Q: The target is a thiol reductase thioredoxin from Sneathia, possibly a single domain of it, and the binder is a nanobody.

Target sequence: MTNYEEYLKFGSDSDKEKQVQMLKEINISSKYTDIIKSISSEKNLLIFAEPFCPDCRILVAIVERIRALNPNGINVEYLSREKNFGKLNMLSSDNRIPCVFRVDGIKIKKILEEYPSELEVTDEVKKEYREGKYTDLIIKVLLNALKSE

Starting nanobody: QVQLVESGGGSVQAGGSLRLSCAASGNTISGYLMGWFRQAPGKEREGVAALNGALGSTYYADSVKGRFTVSLDNAKNTVYLQMNSLKPEDTALYYCAAGKLTDGSYGNPFDGFNYWGQGTQVTVSA

Folding the sequences together gives this model.
């Protein structure tokens, strides 16, 4: 299982530094703490992402903060697009990253392709997204999927 | 839509082997959950083995674990069930099934299958 430490190796040292900095900087409201800790039973996320991708860095930062609050209940596996294009092509509609799935044994459901579906994506929205302004929306999308039966 | 045709059933003595095939048409099986089910006379249909066509992950019922292997040939768009160390209690009509990757519930490996073959008979004599 490829964890966050292995994910950081998918990119250059510069990409890794940007990802690590984003994890430090991302502002996550404490109002989610109890909800995240309440997630019972092991939940597994599969994420296609690479550190060179600014949208991936935001998503991965949020995911790792959530996982750290409930490490026994939430497991995350990271796959690079470069080495896993075949799987991404079968599972996603357009091979774009980041792409997030929940996996339960042989079952898999798509949670997020590139951006939350609620966003009408413009150049201005992309800029704001990469500044972390949609963190609450991303958290709500992830929690909704992780609390589902 | 996907259409499924099983083959490879037959009669074999206990301890023997058979390989079932499920040829799919209409869509590629790599986009589906693929499964094998069986129904003995007077019993409920039960899941035997399942495979996620995209991830390659598999699940086996406890009664067949270690004896049966499900596999996939993308080039032939075909799913196989290799059945080894067969027992008389394996006697059943075997069905191939497919479901969309997102159908069914997370905790049940054998729900969400919506496309079914007609079945192939496997008979294992003592």
């Amino acid at each position: 299982m490829t964890n966050y430490e292995e994910y950081l190796k998918f990119g250059s040292d510069s990409d890794k530094e940007k990802q690590v900095q984003m994890l430090k900087e991302i502002n996550i409201s404490s109002k989610y703490t109890d909800i995240i800790k309440s997630i019972s039973s092991e939940k597994n996320l599969l994420i296609f992402a690479e550190p060179f991708c600014p949208d991936c860095r935001i998503l991965v930062a949020i995911v790792e903060r959530i996982r750290a609050l409930n490490p026994n209940g939430i497991n995350v596996e990271y796959l690079s697009r470069e080495k896993n294009f075949g799987k991404l092509n079968m599972l996603s509609s357009d091979n774009r990253i980041p792409c997030v799935f929940r996996v339960d044994g042989i079952k898999i459901k798509k949670i997020l392709e590139e951006y939350p579906s609620e966003l009408e994506v413009t150049d201005e929205v992309k800029k704001e997204y990469r500044e972390g302004k949609y963190t609450d929306l991303i958290i709500k999308v992830l929690l909704n999927a992780l609390k589902s039966e | 839509q996907v259409q499924l045709v099983e083959s490879g059933g037959g009669s074999v003595q206990a301890g023997g082997s058979l390989r079932l095939s499920c040829a799919a048409s209409g869509n590629t099986i790599s986009g589906y959950l693929m499964g094998w089910f069986r129904q003995a006379p007077g019993k409920e249909r039960e899941g035997v083995a399942a495979l996620n066509g995209a991830l390659g992950s598999t699940y086996y019922a406890d009664s067949v674990k270690g004896r049966f292997t499900v596999s996939l040939d993308n080039a032939k768009n075909t799913v196989y069930l290799q059945m080894n160390s067969l027992k008389p209690e394996d006697t059943a009509l075997y069905y191939c099934a497919a479901g969309k990757l997102t159908d069914g519930s997370y905790g049940n490996p054998f729900d969400g299958f919506n496309y079914w073959g007609q079945g192939t008979q496997v008979t294992v004599s003592a």

How does this design sit on the target?

A: All structures and binding outcomes here are computed predictions, not measurements. Numbering runs sequentially along each chain, without an antibody scheme.

The nanobody's Leu33 in CDR1, Asn52, Ser57 and Tyr59 in CDR2, and Pro109 in CDR3 gather around Ile106 in a target loop. Its Ala54 and Leu101 meet the target's helical Met90 and Leu91, respectively. CDR3 also lies against target strand residues, with Asp111 forming a salt bridge to the target's Lys107.

Q: What happens with asparagine 52 to glycine and glycine 107 to aspartate?

A: The modelled interface deteriorates sharply, and the mutant has no reliable pose. Asn52 loses the side chain that hydrogen-bonds to the backbone of the target's Ile106, while CDR3 acquires a negative charge near the target's Asp104. Either could be responsible. The starting sequence remains the working design.

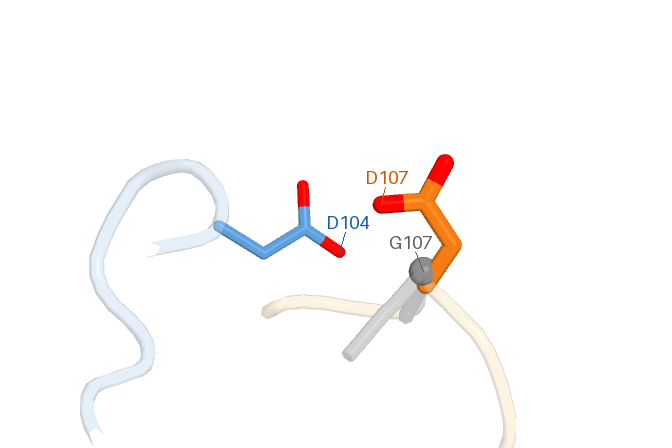
Glycine 107 to aspartate near the target's Asp104, overlaid on the earlier pose, with the old side chain gray, the new one orange and target residues blue. The close-ups each come from a single predicted structure, whose polar contacts are dashed; a bond that most other predictions lack is treated as absent in the text.

Q: What about leucine 55 to methionine with threonine 102 to isoleucine?

A: Predicted affinity falls, so neither is kept. Both original residues only graze the target. Met55 now rests against the target's Lys87 and Ile102 against its Leu91, but the nanobody's Asp111 salt bridge disappears, as does its Gly104 backbone hydrogen bond to the target's Lys109. The new packing may come at the cost of CDR3's fit.

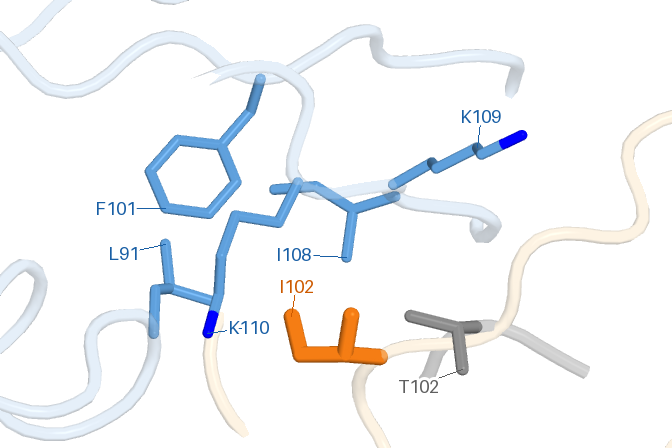
Threonine 102 to isoleucine, with the target's Leu91, Phe101 and Ile108.

Q: And serine 57 to arginine?

A: This is predicted to strengthen binding. Arg57 keeps serine's contact with the target's Ile106 and adds a hydrogen bond to the backbone of neighboring Gly105. Its length and hydrogen-bond donors probably let it reach a carbonyl that serine cannot. The mutant becomes the working design.

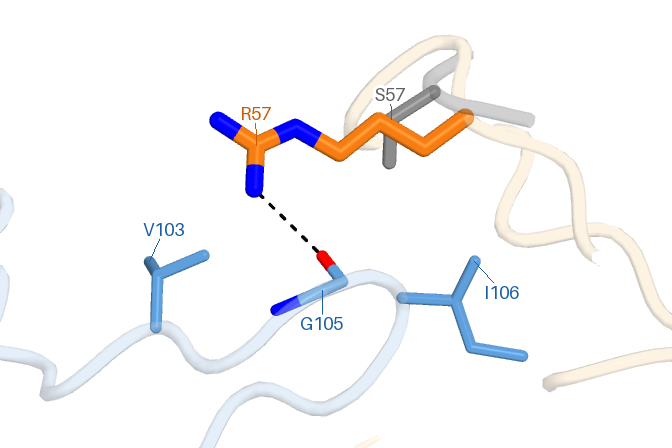
Serine 57 to arginine beside the target's Gly105 and Ile106.

Q: How do leucine 33 to isoleucine and tyrosine 106 to phenylalanine fare together?

A: The modelled interface improves, and both are carried forward. Ile33 stays against the target's Ile106 but leaves its Lys107. The nanobody's Phe106 retains tyrosine's contacts with the target's Arg102, Asp104 and Lys109, and also meets Lys107, Ile108 and Glu149, although the nanobody's Gly104 hydrogen bond goes. Without a hydroxyl, the ring may settle better among the carbon portions of those side chains, but the credit cannot be divided between the edits.

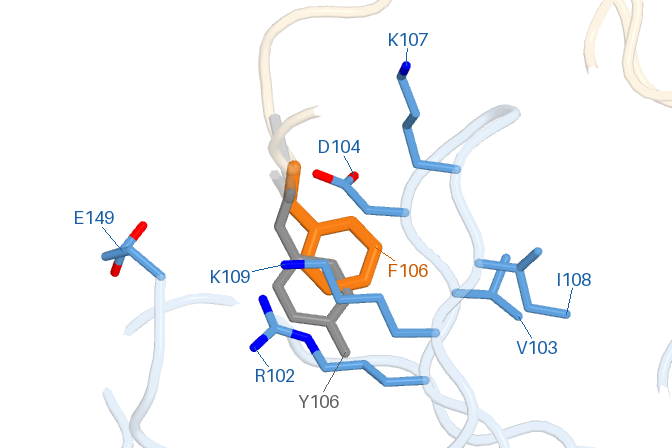
Tyrosine 106 to phenylalanine among the target's Arg102, Asp104, Lys107, Ile108 and Lys109.

Q: What does serine 30 to leucine do?

A: Predicted affinity hardly moves. Either side chain at this CDR1 position touches the target's Met90, so the extra hydrophobic bulk finds no new partner. Ser30 stays.

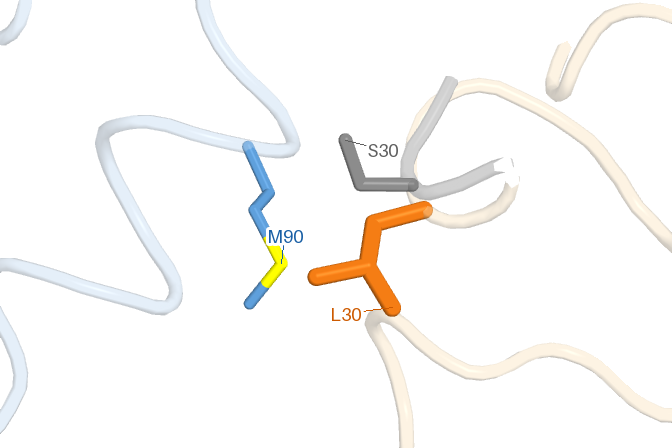
Serine 30 to leucine beside the target's Met90.

Q: And phenylalanine 106 to glycine?

A: The edit is predicted to destabilize the complex. The ring's broad packing shrinks to glancing contact with the target's Asp104 and Glu149. The nanobody's Leu101 gains contact with the target's Leu91, but Ala54 loses it, and the Asp111 salt bridge breaks. The ring probably both covers the strands and steadies CDR3, so it is retained.

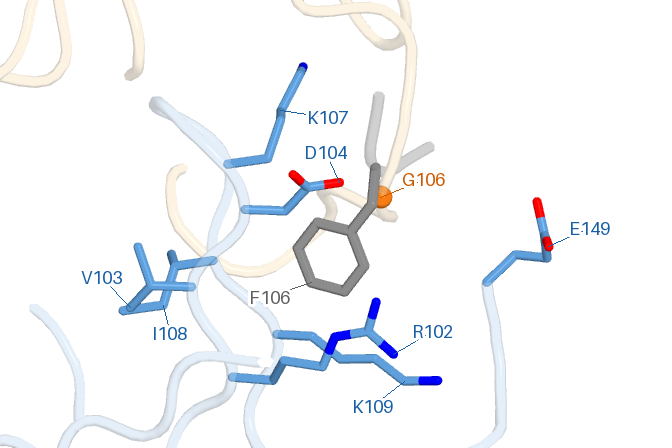
Phenylalanine 106 to glycine, with the target's Arg102, Asp104, Lys109 and Glu149.

Q: What comes of threonine 102 to phenylalanine?

A: Predicted affinity rises, and Phe102 joins the working design. Threonine only brushes the target's Ile108, Lys109 and Lys110, whereas phenylalanine lies against them and reaches its Leu91 and Phe101. The large ring appears to fill a hydrophobic space between helix and strands. Isoleucine here packed only against Leu91, though that mutant also carried another edit.

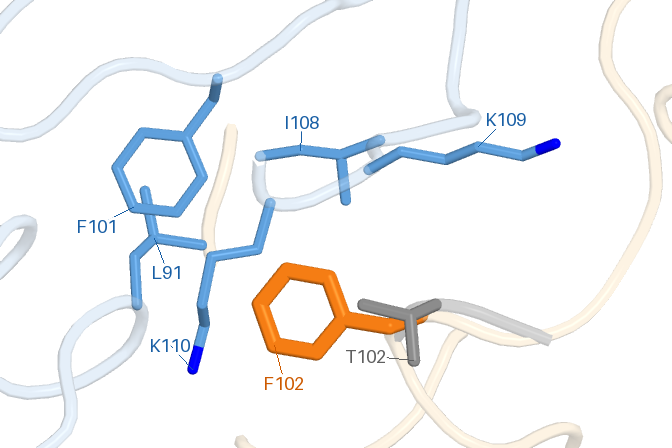
Threonine 102 to phenylalanine among the target's Leu91, Phe101, Ile108, Lys109 and Lys110.

Q: How about leucine 55 to arginine?

A: It is predicted to weaken binding severely, leaving no dependable pose. In the working design, Leu55 nestles against the target's Val103 and Ile108. Arginine would bring a long, charged side chain into that nonpolar patch, near the target's positive Lys87, which plausibly explains the result. Leu55 stays.

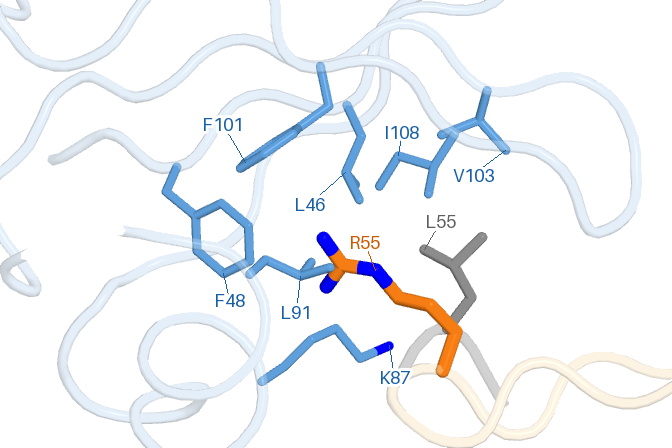
Leucine 55 to arginine, overlaid on the earlier pose, with the target's Lys87, Val103 and Ile108.

Q: And alanine 54 to leucine?

A: The modelled interface is about as good as before, and the edit is not adopted. Leu54 keeps alanine's contacts with the target's Met90 and Leu91 and adds Lys87. The nanobody's Arg57 gains packing against the target's Val103 and Gly105, while Ser30 leaves Met90. These shifts seem to balance out.

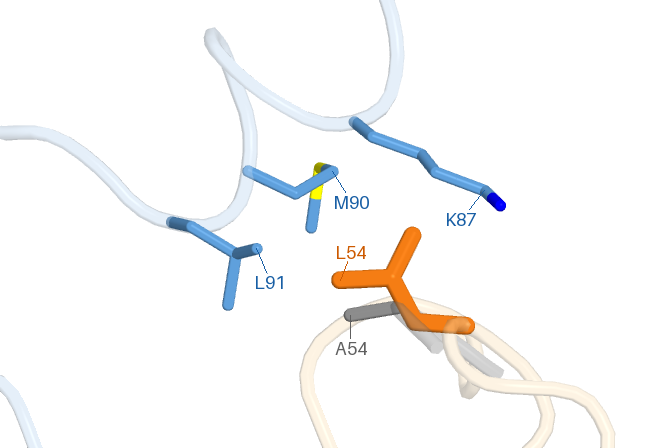
Alanine 54 to leucine beside the target's Lys87, Met90 and Leu91.

Q: What if leucine 55 to arginine is combined with glycine 107 to aspartate?

A: Predicted affinity falls steeply, with no trustworthy pose, and both are dropped. The nanobody's Gly107 has a backbone hydrogen bond to the target's Asp104 in the working design, so aspartate there could meet repulsion. But Arg55 alone already upsets the pose, leaving the aspartate's own effect unknown.

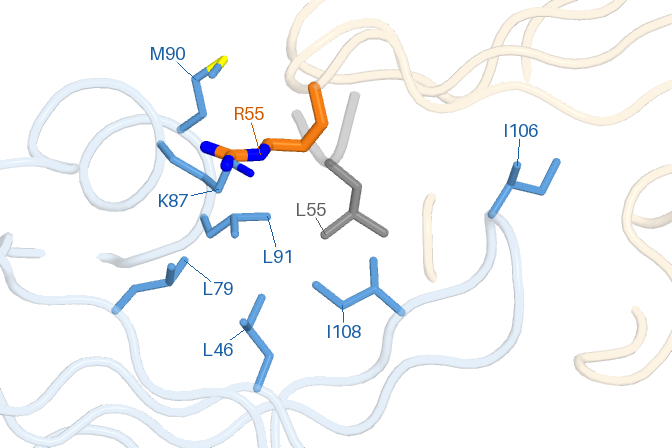
Leucine 55 to arginine, overlaid on the earlier pose, with the target's Lys87, Leu91 and Ile108.

Q: What about asparagine 108 to aspartate with aspartate 111 to phenylalanine?

A: The pair is predicted to destabilize the complex greatly and is discarded; the mutant's placement is uncertain. Asn108 only skims the target's Lys107, while Asp111 holds it through a salt bridge and a backbone hydrogen bond. Phenylalanine cannot pair with that charge, and aspartate at 108 apparently does not compensate, though the edits' effects are not separated.

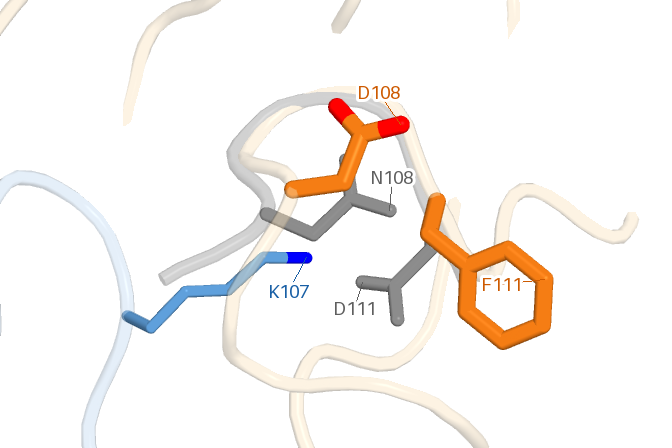
Aspartate 111 to phenylalanine and asparagine 108 to aspartate, overlaid on the earlier pose near the target's Lys107.

Q: And asparagine 108 to serine on its own?

A: Predicted affinity holds steady. Serine grazes the target's Lys107 just as asparagine does, suggesting that the amide contributes little. The working design is unchanged.

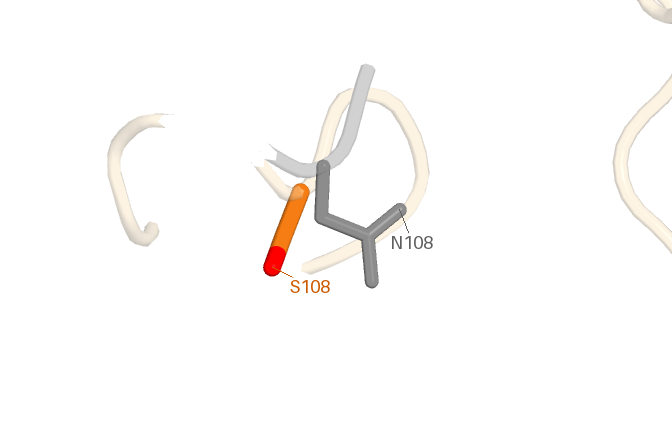
Asparagine 108 to serine, with no target residue close enough to draw.

Q: What does asparagine 108 to tryptophan do?

A: The modelled interface neither improves nor deteriorates appreciably, so Asn108 stays. Even this large ring makes only slight contact with the target's Lys107, probably because the side chain points away from the interface.

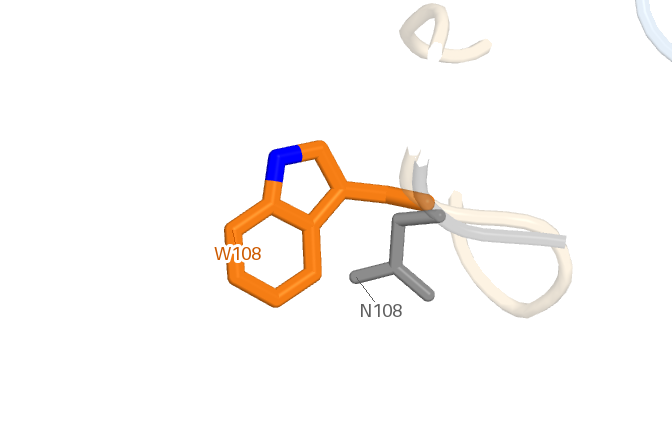
Asparagine 108 to tryptophan, with no target residue near enough to show.

Q: And asparagine 108 to glycine?

A: This edit is predicted to weaken binding greatly and is not kept. Gly108 has no persistent target contact, and the nanobody loses both the Gly107 hydrogen bond to the target's Asp104 and the Asp111 salt bridge. Since serine and tryptophan are tolerated, the likely cause is backbone flexibility: a glycine directly after Gly107 may loosen CDR3.

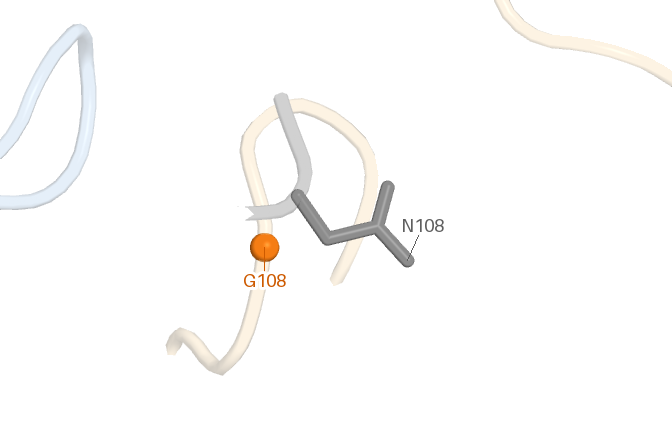
Asparagine 108 to glycine, with no target residue within drawing range.

Q: What happens with asparagine 52 to aspartate?

A: Predicted affinity drops sharply. Asp52 still rests against the target's Ile106 but loses the hydrogen bond to its backbone, and a new contact between the nanobody's Leu55 and the target's Leu46 does not make up for it. Asparagine's amide can donate a hydrogen bond, whereas charged aspartate cannot. The earlier glycine also lacks that donor, consistent with the amide mattering. Asn52 stays.

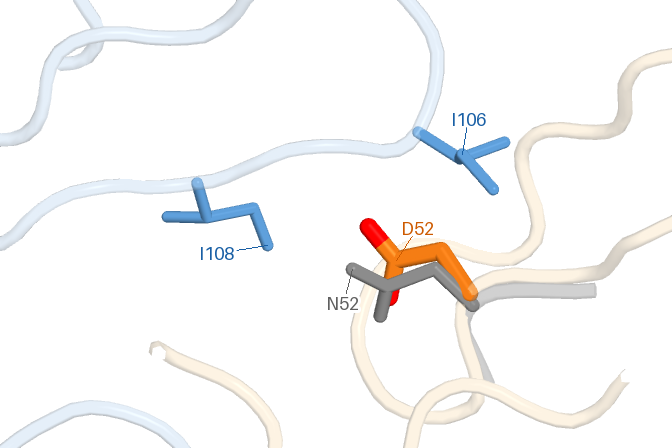
Asparagine 52 to aspartate near the target's Ile106 and Ile108.

Q: How does alanine 54 to leucine do alongside phenylalanine 106 to glycine?

A: The modelled interface deteriorates markedly, and neither is adopted. Leu54 again adds the target's Lys87, but Gly106 merely brushes its Lys107 and Lys109. The nanobody's Gly107 hydrogen bond and Asp111 salt bridge both vanish. The single edits point to the missing ring as the main cause, with extra helix contact no substitute.

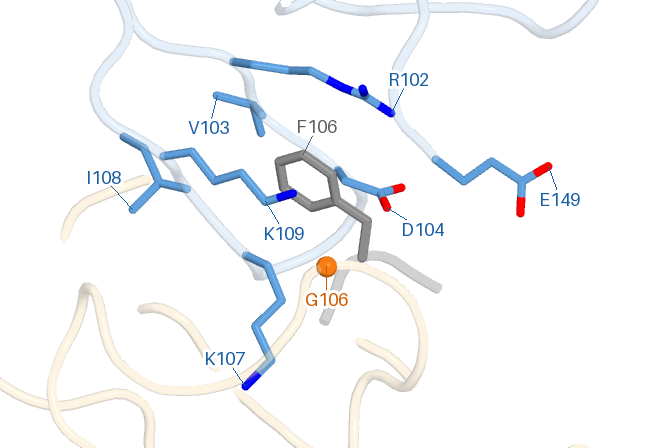
Phenylalanine 106 to glycine, with the target's Arg102, Asp104, Lys107 and Lys109.

Q: And tyrosine 59 to tryptophan with aspartate 111 to asparagine?

A: Together they are predicted to destabilize the complex strongly, with no credible pose, so both are dropped. Tryptophan might crowd the target's Ile106, where Tyr59 sits, and asparagine removes the charge that pairs with its Lys107. Either or both could matter.

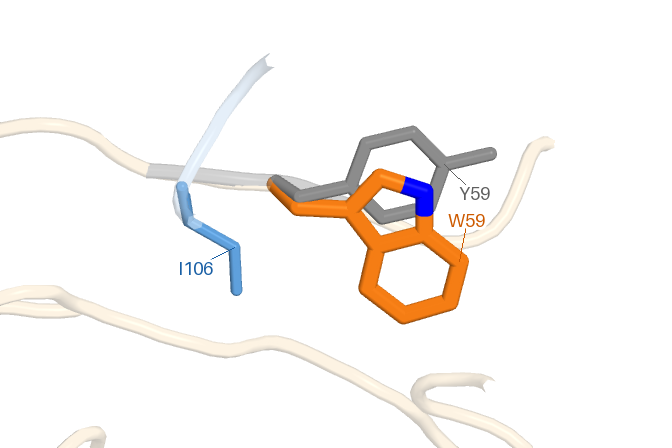
Tyrosine 59 to tryptophan, overlaid on the earlier pose beside the target's Ile106.

Q: What about serine 105 to glycine?

A: Predicted affinity is essentially unchanged, and Ser105 stays. Both residues make only marginal contact with the target's Lys107. The nanobody's Asp111 salt bridge disappears without an evident penalty. The contacts do not explain why, but this cautions against blaming other setbacks on that bridge alone.

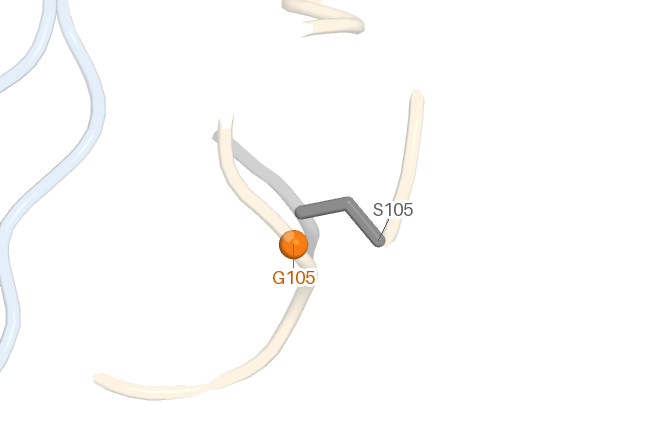
Serine 105 to glycine, with no target residue close enough to appear.

Q: Which design is best overall?

A: The working design, carrying leucine 33 to isoleucine, serine 57 to arginine, threonine 102 to phenylalanine and tyrosine 106 to phenylalanine. Its predicted affinity is far above that of the start, and its interface is modelled with confidence.

Final sequence: QVQLVESGGGSVQAGGSLRLSCAASGNTISGYIMGWFRQAPGKEREGVAALNGALGRTYYADSVKGRFTVSLDNAKNTVYLQMNSLKPEDTALYYCAAGKLFDGSFGNPFDGFNYWGQGTQVTVSA

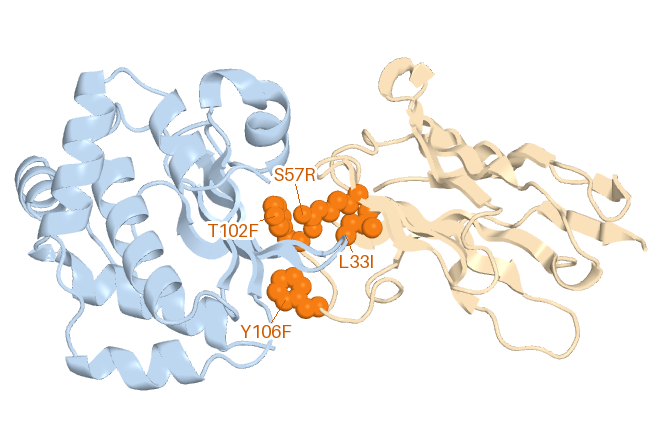
The final complex, with the target pale blue, the nanobody pale orange and side chains that differ from the start as orange spheres.

Q: What does this target want from a binder?

A: The predictions favor surrounding the target's Ile106 with the nanobody's Ile33, Tyr59 and Pro109, while Asn52 and Arg57 donate hydrogen bonds to that target loop's backbone. They favor nonpolar Leu55 against the target's Val103 and Ile108, an aromatic ring at binder position 102 between helix and strands, and another at 106 across the strands.

The nanobody's Gly107 and Asp111 are sensible to retain, though neither is changed in isolation. Extra bulk at binder positions 30, 54 and 108 brings no predicted gain. The predictions argue against arginine at 55, aspartate at 52, and glycine at 106 or 108.